The target is the large ribosomal subunit protein bL25, a component of the bacterial ribosome. Its site combined a glutamate-rich helix, with leucines and alanines among the charges, and a neighbouring patch of strands and loops.

Target sequence: MSDATKLSAEKRTDFGKGAARKIRRAGNIPAVMYGHGTAPVHITLPGHDTFQALRHTNALLTIVVDGKEALALAKDIQRDPIKPIIEHVDLVVVRKGEKVTVEIPVHLEGEAAPETVVTLDHSSLQVEAEATHIPENVVISIEGLPAGTQILAGAVTLPEGTTLATDPEALVVNVTQAISEAALEAELAEAEAEAGIEHEAPSEAAAEGEAAAEGEGAEAPAETTEA

The starting design was a helical minibinder of 92 residues: SYKERQVMDLIRIIMKIMRRIARYLKKLREAKGDEEMRRKIKVIIMKLLDFAEKFIEQLERVIKGDEEGYKEVREFIKEVLEIIEEIRRMLQ

A model of the two together, with the target as the first chain:
Amino acid sequence: MSDATKLSAEKRTDFGKGAARKIRRAGNIPAVMYGHGTAPVHITLPGHDTFQALRHTNALLTIVVDGKEALALAKDIQRDPIKPIIEHVDLVVVRKGEKVTVEIPVHLEGEAAPETVVTLDHSSLQVEAEATHIPENVVISIEGLPAGTQILAGAVTLPEGTTLATDPEALVVNVTQAISEAALEAELAEAEAEAGIEHEAPSEAAAEGEAAAEGEGAEAPAETTEA
Amino acid sequence: SYKERQVMDLIRIIMKIMRRIARYLKKLREAKGDEEMRRKIKVIIMKLLDFAEKFIEQLERVIKGDEEGYKEVREFIKEVLEIIEEIRRMLQ
Repeated sequence: MSDATKLSAEKRTDFGKGAARKIRRAGNIPAVMYGHGTAPVHITLPGHDTFQALRHTNALLTIVVDGKEALALAKDIQRDPIKPIIEHVDLVVVRKGEKVTVEIPVHLEGEAAPETVVTLDHSSLQVEAEATHIPENVVISIEGLPAGTQILAGAVTLPEGTTLATDPEALVVNVTQAISEAALEAELAEAEAEAGIEHEAPSEAAAEGEAAAEGEGAEAPAETTEA
Repeated sequence: SYKERQVMDLIRIIMKIMRRIARYLKKLREAKGDEEMRRKIKVIIMKLLDFAEKFIEQLERVIKGDEEGYKEVREFIKEVLEIIEEIRRMLQ
């Protein structure tokens, strides 16, 4: 059971761009809290504490306004693209036991088969979970998966208490054949043979005390190939 | 991490290809006056450029969606693509 971070908020009485800028200059964050048919409540959040609380996705907050507590999720966070500041937060009031639809990140674990490229076509999944028990992420094992493997959203194992809200046919993980160095060398060798050019063979260099010069992969590589 | 290892391997391969291109550009200059050999060397350089672009595309797929974590890799890709474009123009 995760405890919601508690933030003390003050109701706003001044609105508009000038009022919002004044709040931000004081180091705080303007916000609106709504949900369950109630009129929106406009509030000011403590900037540092709120910034820290919103570092994690889907953070559950306990907002204290006029001595009354409310559970809320940050639905929309407007961040400055350059400065590490939050310009505005939309909060949706939730109740214990209420199920909400949220996006949770997908994390891959393990290593796929050699010579493969793993592409994450959906870096997050939309799921339905209890507001007080939203998983931080979903882990998908890619250990040993061969090229040609596709994992669809419907095949993903979700944490307990969580149900999929994404199209179950959506592609999440795609494992494909990597372009290999062997394919490069083979095609290059073919072109060199057609041109009558001596193929540069690493094994020749390795077979002979290639100049100790090498310690450097220096830039005169043509000389090292003579070794 | 697996992703970081893939990134490092792809950068290594791309750099290896670029060094080979440089060696073949040197051979192209040394073949001055032998137009048949120059034509054959240009074909090889063009194939190497195609492979470099393919590996760059693969690298772009691996880092897709992770803009903040791979800024230096994106600059590397930009620089290599500019070099590739310049070489293609020179070979025309």

All structures and binding outcomes here were computed, and none was measured. Residues numbered above 100 belong to the target, and all others to the binder. Each trial was built on the baseline, the best design up to that point.

## Trial 1: R5Y/Q58F

R5, in the binder's first helix, formed a salt bridge with target E111. Q58, in the second helix, lay against V117 and A178 and hydrogen-bonded to the backbone of I179. The model said R5Y/Q58F weakened the interface, and the pair was dropped. The variant could not be placed reliably. Phenylalanine cannot make glutamine's side-chain hydrogen bond, a possible cause, though neither mutation was isolated.

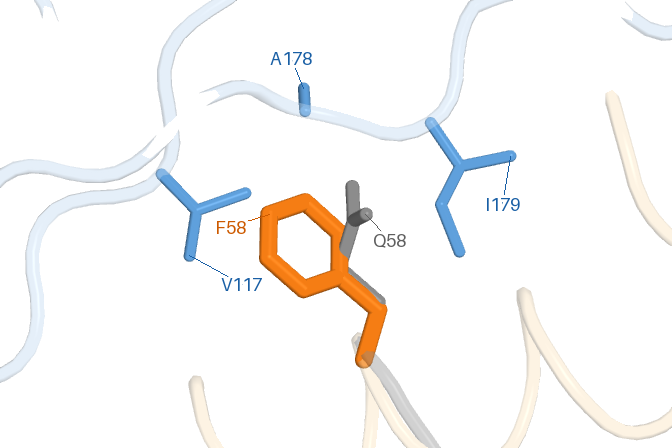
Q58F laid onto the earlier pose near target V117, A178 and I179, with the old side chain gray, the new one orange and target residues blue. These views use one predicted model apiece and draw its polar contacts as dashes; some don't hold up in repeat predictions, and the text doesn't count them.

## Trial 2: R5S/Y24R

R5 paired with target E111, while Y24, further along the first helix, rested against E192 and hydrogen-bonded to it. Compared with the baseline, R5S/Y24R produced looser predicted binding and was discarded. No dependable pose emerged, so the cause remained unclear.

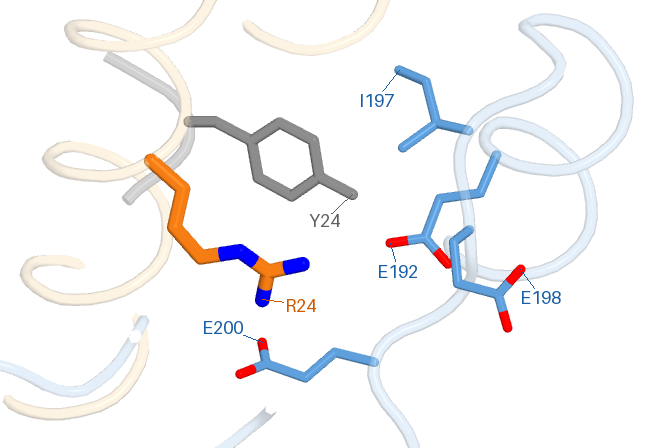
Y24R laid onto the earlier pose near target E192, I197, E198 and E200.

## Trial 3: K26R/Q58L

K26, in the first helix, had no lasting contact with the target, whereas Q58 bonded to the I179 backbone. K26R/Q58L was predicted to reduce affinity sharply and was not kept. The pose was again uncertain. Since K26R conserved the charge at a non-contacting position, the loss of the glutamine amide seemed the likelier cause.

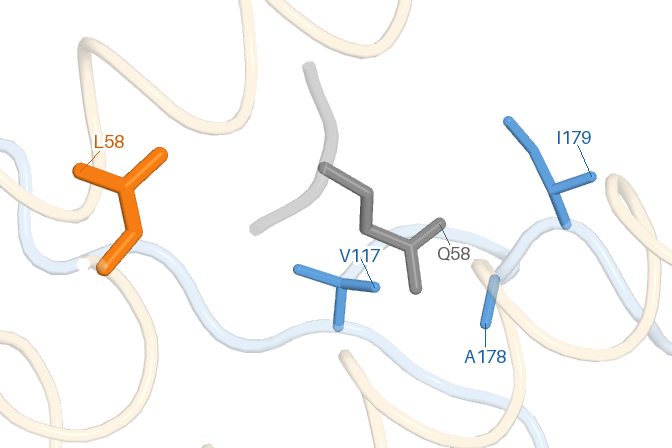
Q58L laid onto the earlier pose near target V117, A178 and I179.

## Trial 4: Y24S/Q58N

Y24 contacted target E192, and Q58 reached V117, A178 and I179. The binder with Y24S/Q58N fell far below the baseline in predicted binding and was rejected. Its placement was unreliable. Asparagine keeps the amide but may be too short to reach the backbone, and serine gives up the ring's surface. Either could have contributed.

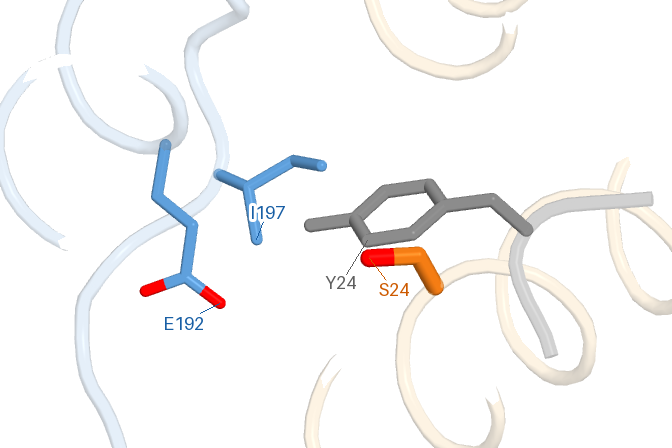
Y24S near target E192 and I197.

## Trial 5: K47I/F51Y/K71R

In the second helix, K47 formed a salt bridge with target E187 and touched A191, while F51 lay across I179, A183, L184 and E187. K71, in the third helix, was off the interface. Predicted affinity increased following K47I/F51Y/K71R, which became the baseline.

Y51 kept the nonpolar contacts and added a hydrogen bond to E187, against which I47 now rested. R71 made no contact. As the binder moved, F55 met E181, Q58 packed more against I179, and R12 lost its salt bridge with E181. Tyrosine plausibly suited this spot by offering a ring to the hydrophobic patch and a hydroxyl to the glutamate, but its share of the gain was not isolated.

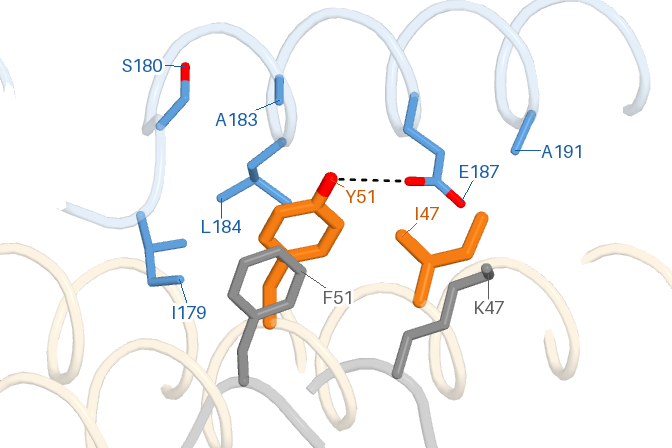
F51Y and K47I near target I179, A183, L184, E187 and A191.

## Trial 6: E4L/R12Y

Neither E4 nor R12, both in the first helix, held a steady contact in the new baseline. The model said E4L/R12Y left the interface about as strong, so the baseline stayed. The pose moved, but L4 remained free and Y12 only grazed target A206, probably too little to matter.

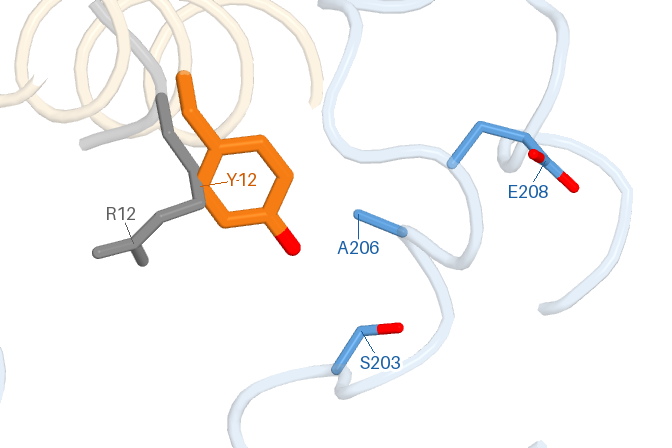
R12Y near target S203, A206 and E208.

## Trial 7: E4K/I47T/Y51M

E4 was off the interface, I47 rested on target E187, and Y51 bonded to E187 while covering I179, A183 and L184. E4K/I47T/Y51M produced looser predicted binding than the baseline and was dropped.

T47 only brushed E187, and M51 retained just L184. In the altered pose, K54 and Q58 lost packing against I179, and F55 left E181. Gains by Y2 at L108, R12 at E181 and M37 at I197 evidently did not compensate. Thinner coverage around I179 and E187 was the likely cost.

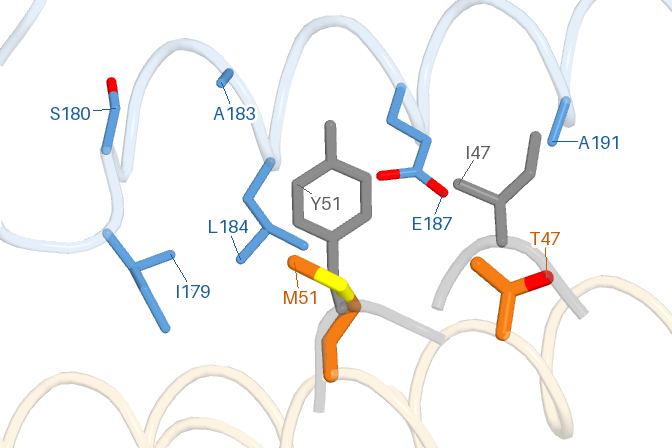
Y51M and I47T near target I179, A183, L184 and E187.

## Trial 8: R20K/E68K/E72Y

R20, in the first helix, paired with target E185 and lay against L188. E68, in a loop, and E72, in the third helix, had no target partners. R20K/E68K/E72Y was predicted to preserve affinity and was not adopted. K20 kept L188 but lost the salt bridge, R12 regained E181, and K68 and Y72 remained unengaged. The E185 bridge appeared dispensable or readily offset.

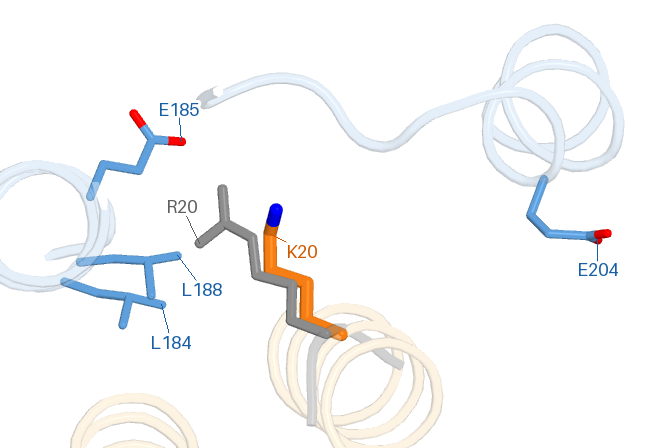
R20K near target L184, E185 and L188.

## Trial 9: Y2F/I13L/Y24F

Along the first helix, Y2 touched target E111, V118 and I142, I13 touched E181, and Y24 bonded to E192. The binder with Y2F/I13L/Y24F roughly matched the baseline in the prediction and did not replace it. F2 kept only E111, L13 still met E181, and F24 lay against E192 and I197. K64 gained a salt bridge with D121. Neither tyrosine hydroxyl seemed essential, though gains may have masked losses.

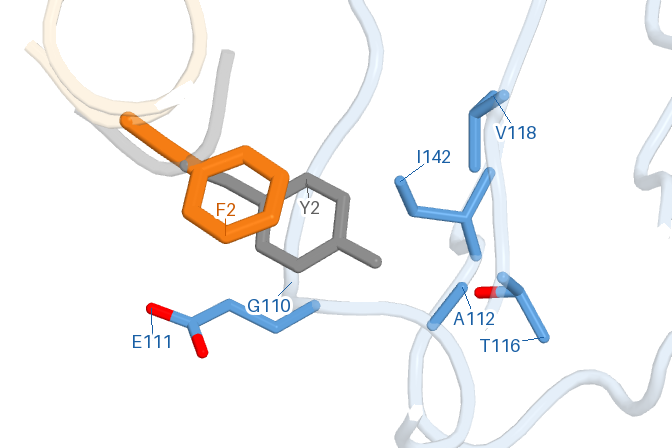
Y2F near target E111, V118 and I142.

## Trial 10: R20K/Y24F/Q58R

R20 contacted target E185 and L188, Y24 contacted E192, and Q58 sat among V117, A178 and I179 with its backbone hydrogen bond. Predicted affinity decreased following R20K/Y24F/Q58R, and the baseline stood.

K20 kept both partners and F24 met E192 and I197, but R58 retained only V117. The pose changed, adding salt bridges from R12 to E181 and K16 to E185. Because R20K and Y24F had each been tolerated in other combinations, suspicion fell on Q58R, whose longer side chain may have fitted poorly beside the target backbone.

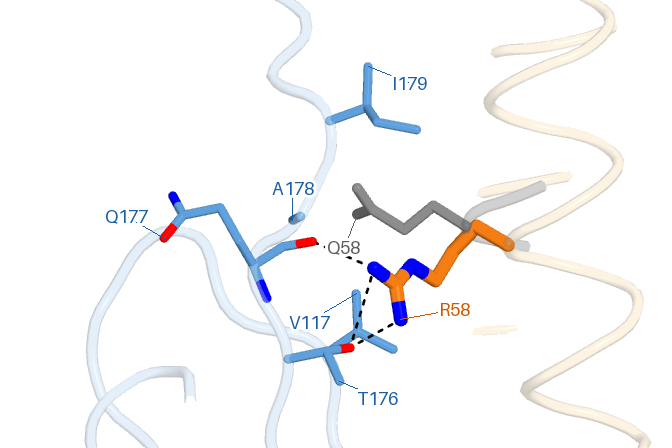
Q58R near target V117, A178 and I179.

## Trial 11: I13V

I13 rested against target E181. The model said I13V left the interface essentially intact, and the baseline was retained. Valine made the same contact, as leucine had, suggesting that the exact shape of this aliphatic side chain mattered little.

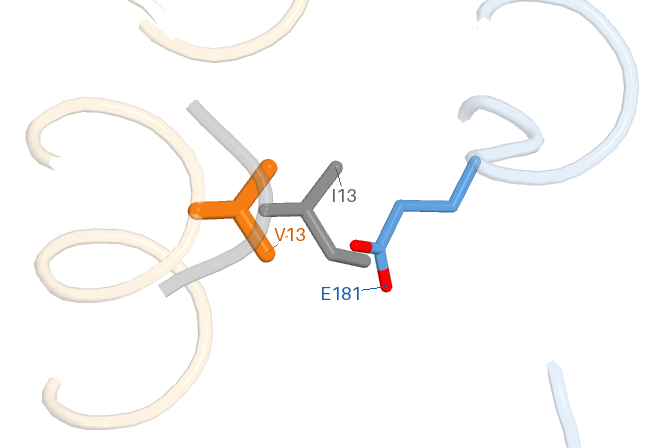
I13V beside target E181.

## Trial 12: K16R/K40Y/E72Q

K16, in the first helix, grazed target E181. K40, in the second, bonded to the E194 backbone and touched A195, while E72 had no partner. K16R/K40Y/E72Q produced about equivalent predicted binding and was set aside. R16 formed a salt bridge with E181, Y40 lay against E194 and A195 without the hydrogen bond, and Q72 stayed free. These exchanges may have cancelled, or each may have been minor.

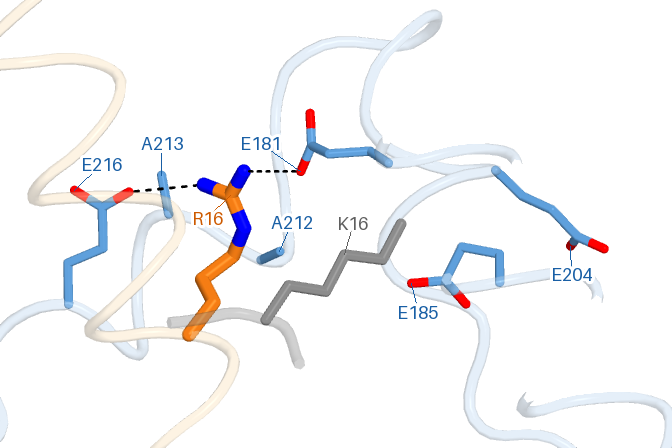
K16R near target E181 and E185.

## Trial 13: R12H

R12 had no persistent target contact in the baseline. R12H was predicted to preserve affinity and was not carried forward. Histidine found no partner either, consistent with this position contributing little.

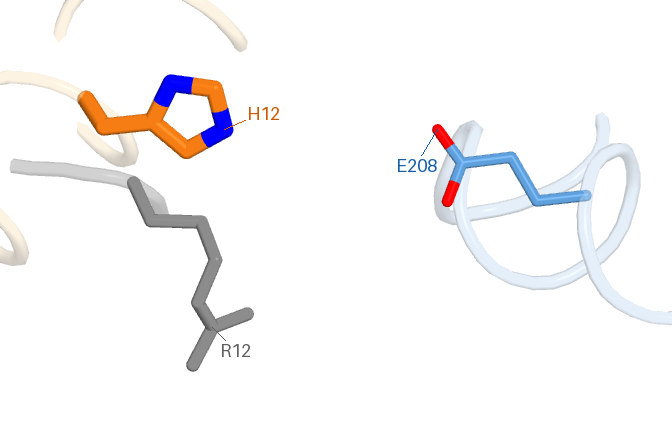
R12H near target E208.

## Trial 14: E4K

E4 made no steady contact with the target. The binder with E4K about equalled the baseline in modelled binding, so nothing changed. K4 stayed unpaired, although the pose moved and R12 regained E181. This result pointed to positions 47 and 51 as the source of the loss in trial 7.

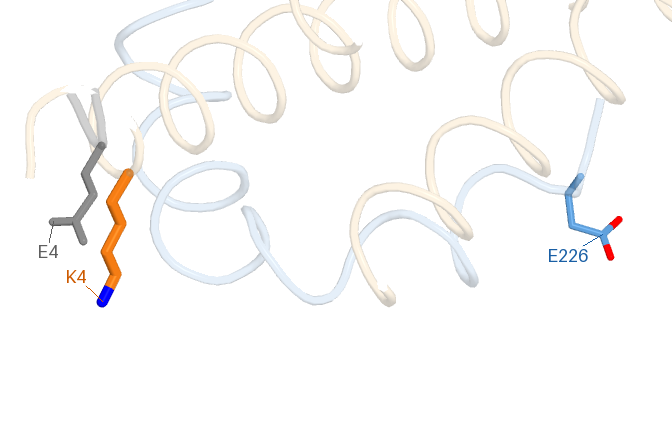
E4K near target E226.

## Trial 15: E4S/R5Y/Y24R

E4 was free, R5 paired with target E111, and Y24 bonded to E192. Predicted affinity was maintained following E4S/R5Y/Y24R, and the baseline remained.

Neither S4 nor Y5 engaged the target, but R24 formed a salt bridge with E192 and bonded to the E198 backbone. With the binder repositioned, R12 reached E181 and I47 met L188. R5Y and Y24R had both appeared in earlier losing variants, so their effects apparently depended on the accompanying mutations or on the baseline.

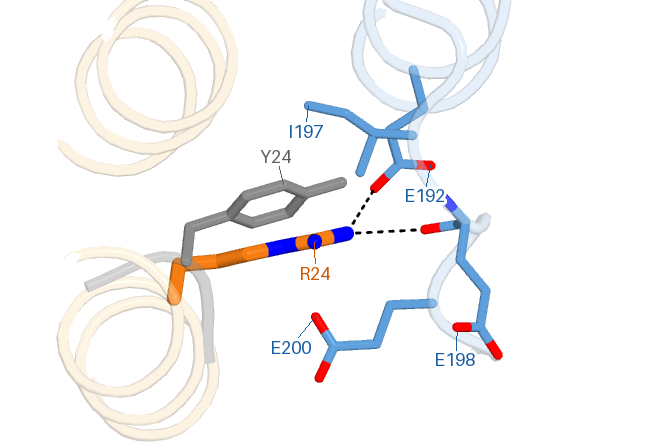
Y24R near target E192, I197, E198 and E200.

## Trial 16: I11T/Y70I

I11, in the first helix, and Y70, in a loop, both lacked steady target contacts. The model said I11T/Y70I strengthened the interface, and this variant became the baseline. Neither new side chain engaged the target, but the binder resettled and Q58 gained a hydrogen bond to the Q177 backbone. The effect was presumably indirect, and the contacts did not show which mutation caused it.

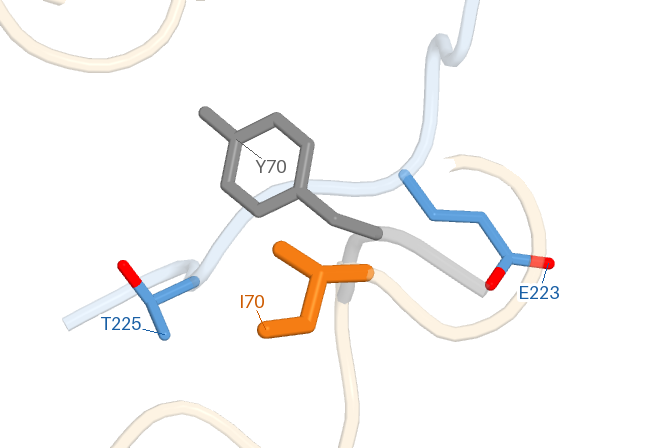
Y70I near target E223 and T225.

## Trial 17: K3I

K3, near the start of the first helix, had no stable partner. K3I produced tighter predicted binding than the baseline and was carried forward. I3 nestled against target L108 and L120, and the adjusted pose let Y2 bond to the A112 backbone. This gain belonged to a single mutation, probably because isoleucine could cover strand leucines that offered little to a charged lysine.

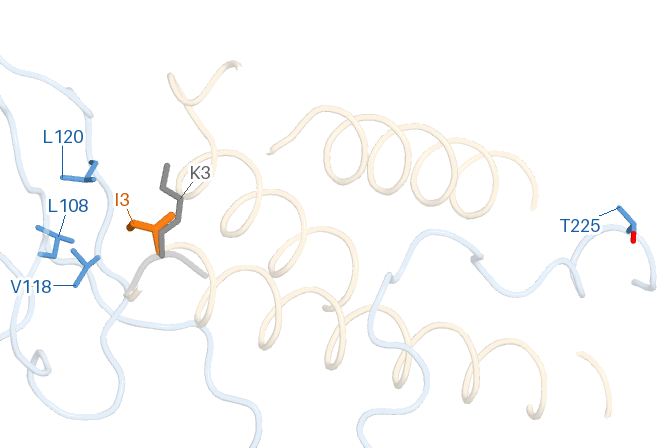
K3I near target L108, V118 and L120.

## Trial 18: K16R/V43K/K54L

K16 now brushed target E210. In the second helix, V43 had no partner and K54 lay against I179. K16R/V43K/K54L was predicted to preserve affinity and was not adopted. The pose changed, R16 paired with E181, K43 paired with E194, and L54 kept the I179 contact. The added salt bridges brought no evident gain, perhaps because exposed charges are already well solvated.

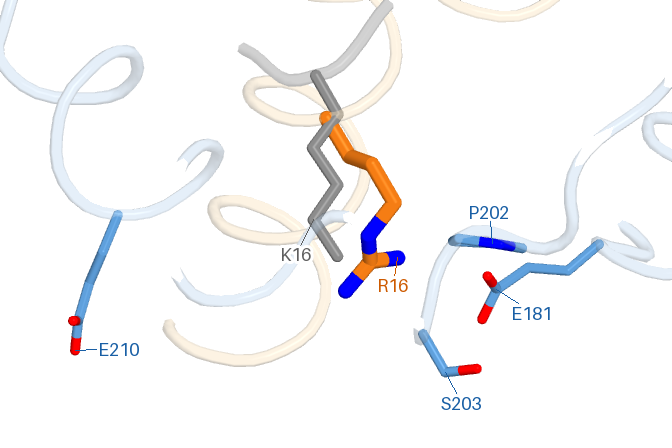
K16R near target E181 and E210.

## What the target wants

The best design came from trial 17 and carried K3I/I11T/K47I/F51Y/Y70I/K71R. Its predicted binding was far better than that of the start, and its interface was modelled with confidence.

Final sequence: SYIERQVMDLTRIIMKIMRRIARYLKKLREAKGDEEMRRKIKVIIMILLDYAEKFIEQLERVIKGDEEGIREVREFIKEVLEIIEEIRRMLQ

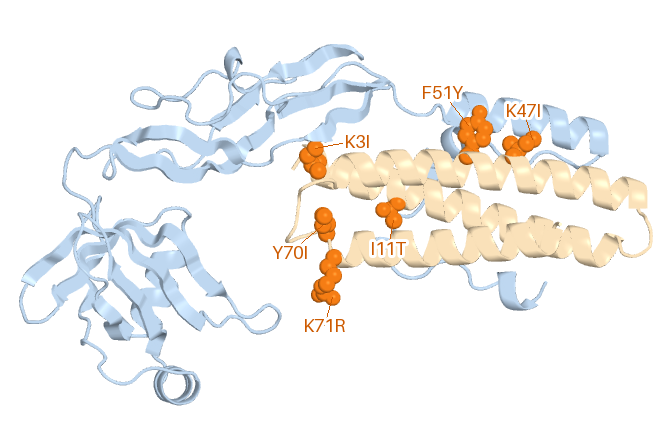
The final complex, with the target pale blue, the binder pale orange and side chains that differ from the start as orange spheres.

The predictions favored nonpolar coverage supported by well-placed hydrogen bonds. On the target's strands, that meant a hydrophobic side chain at binder position 3 against L108 and L120, with Y2 beside V118 and I142. On its helix, they favored tyrosine at 51, spanning I179, A183 and L184 and bonding to E187, introduced together with isoleucine at 47. Glutamine at 58 held the Q177 and I179 backbone, and every variant replacing it fared worse, though always alongside other mutations. I17, I44, L48 and F55 supplied further packing but were never varied.

Positions 4, 12, 13 and 16 tolerated the substitutions tried, and 24 accepted phenylalanine or arginine in some combinations. The predictions argued against replacing Q58, against trading I47 and Y51 for threonine and methionine, and against relying on extra salt bridges, which repeatedly formed with this acidic target without improving modelled binding.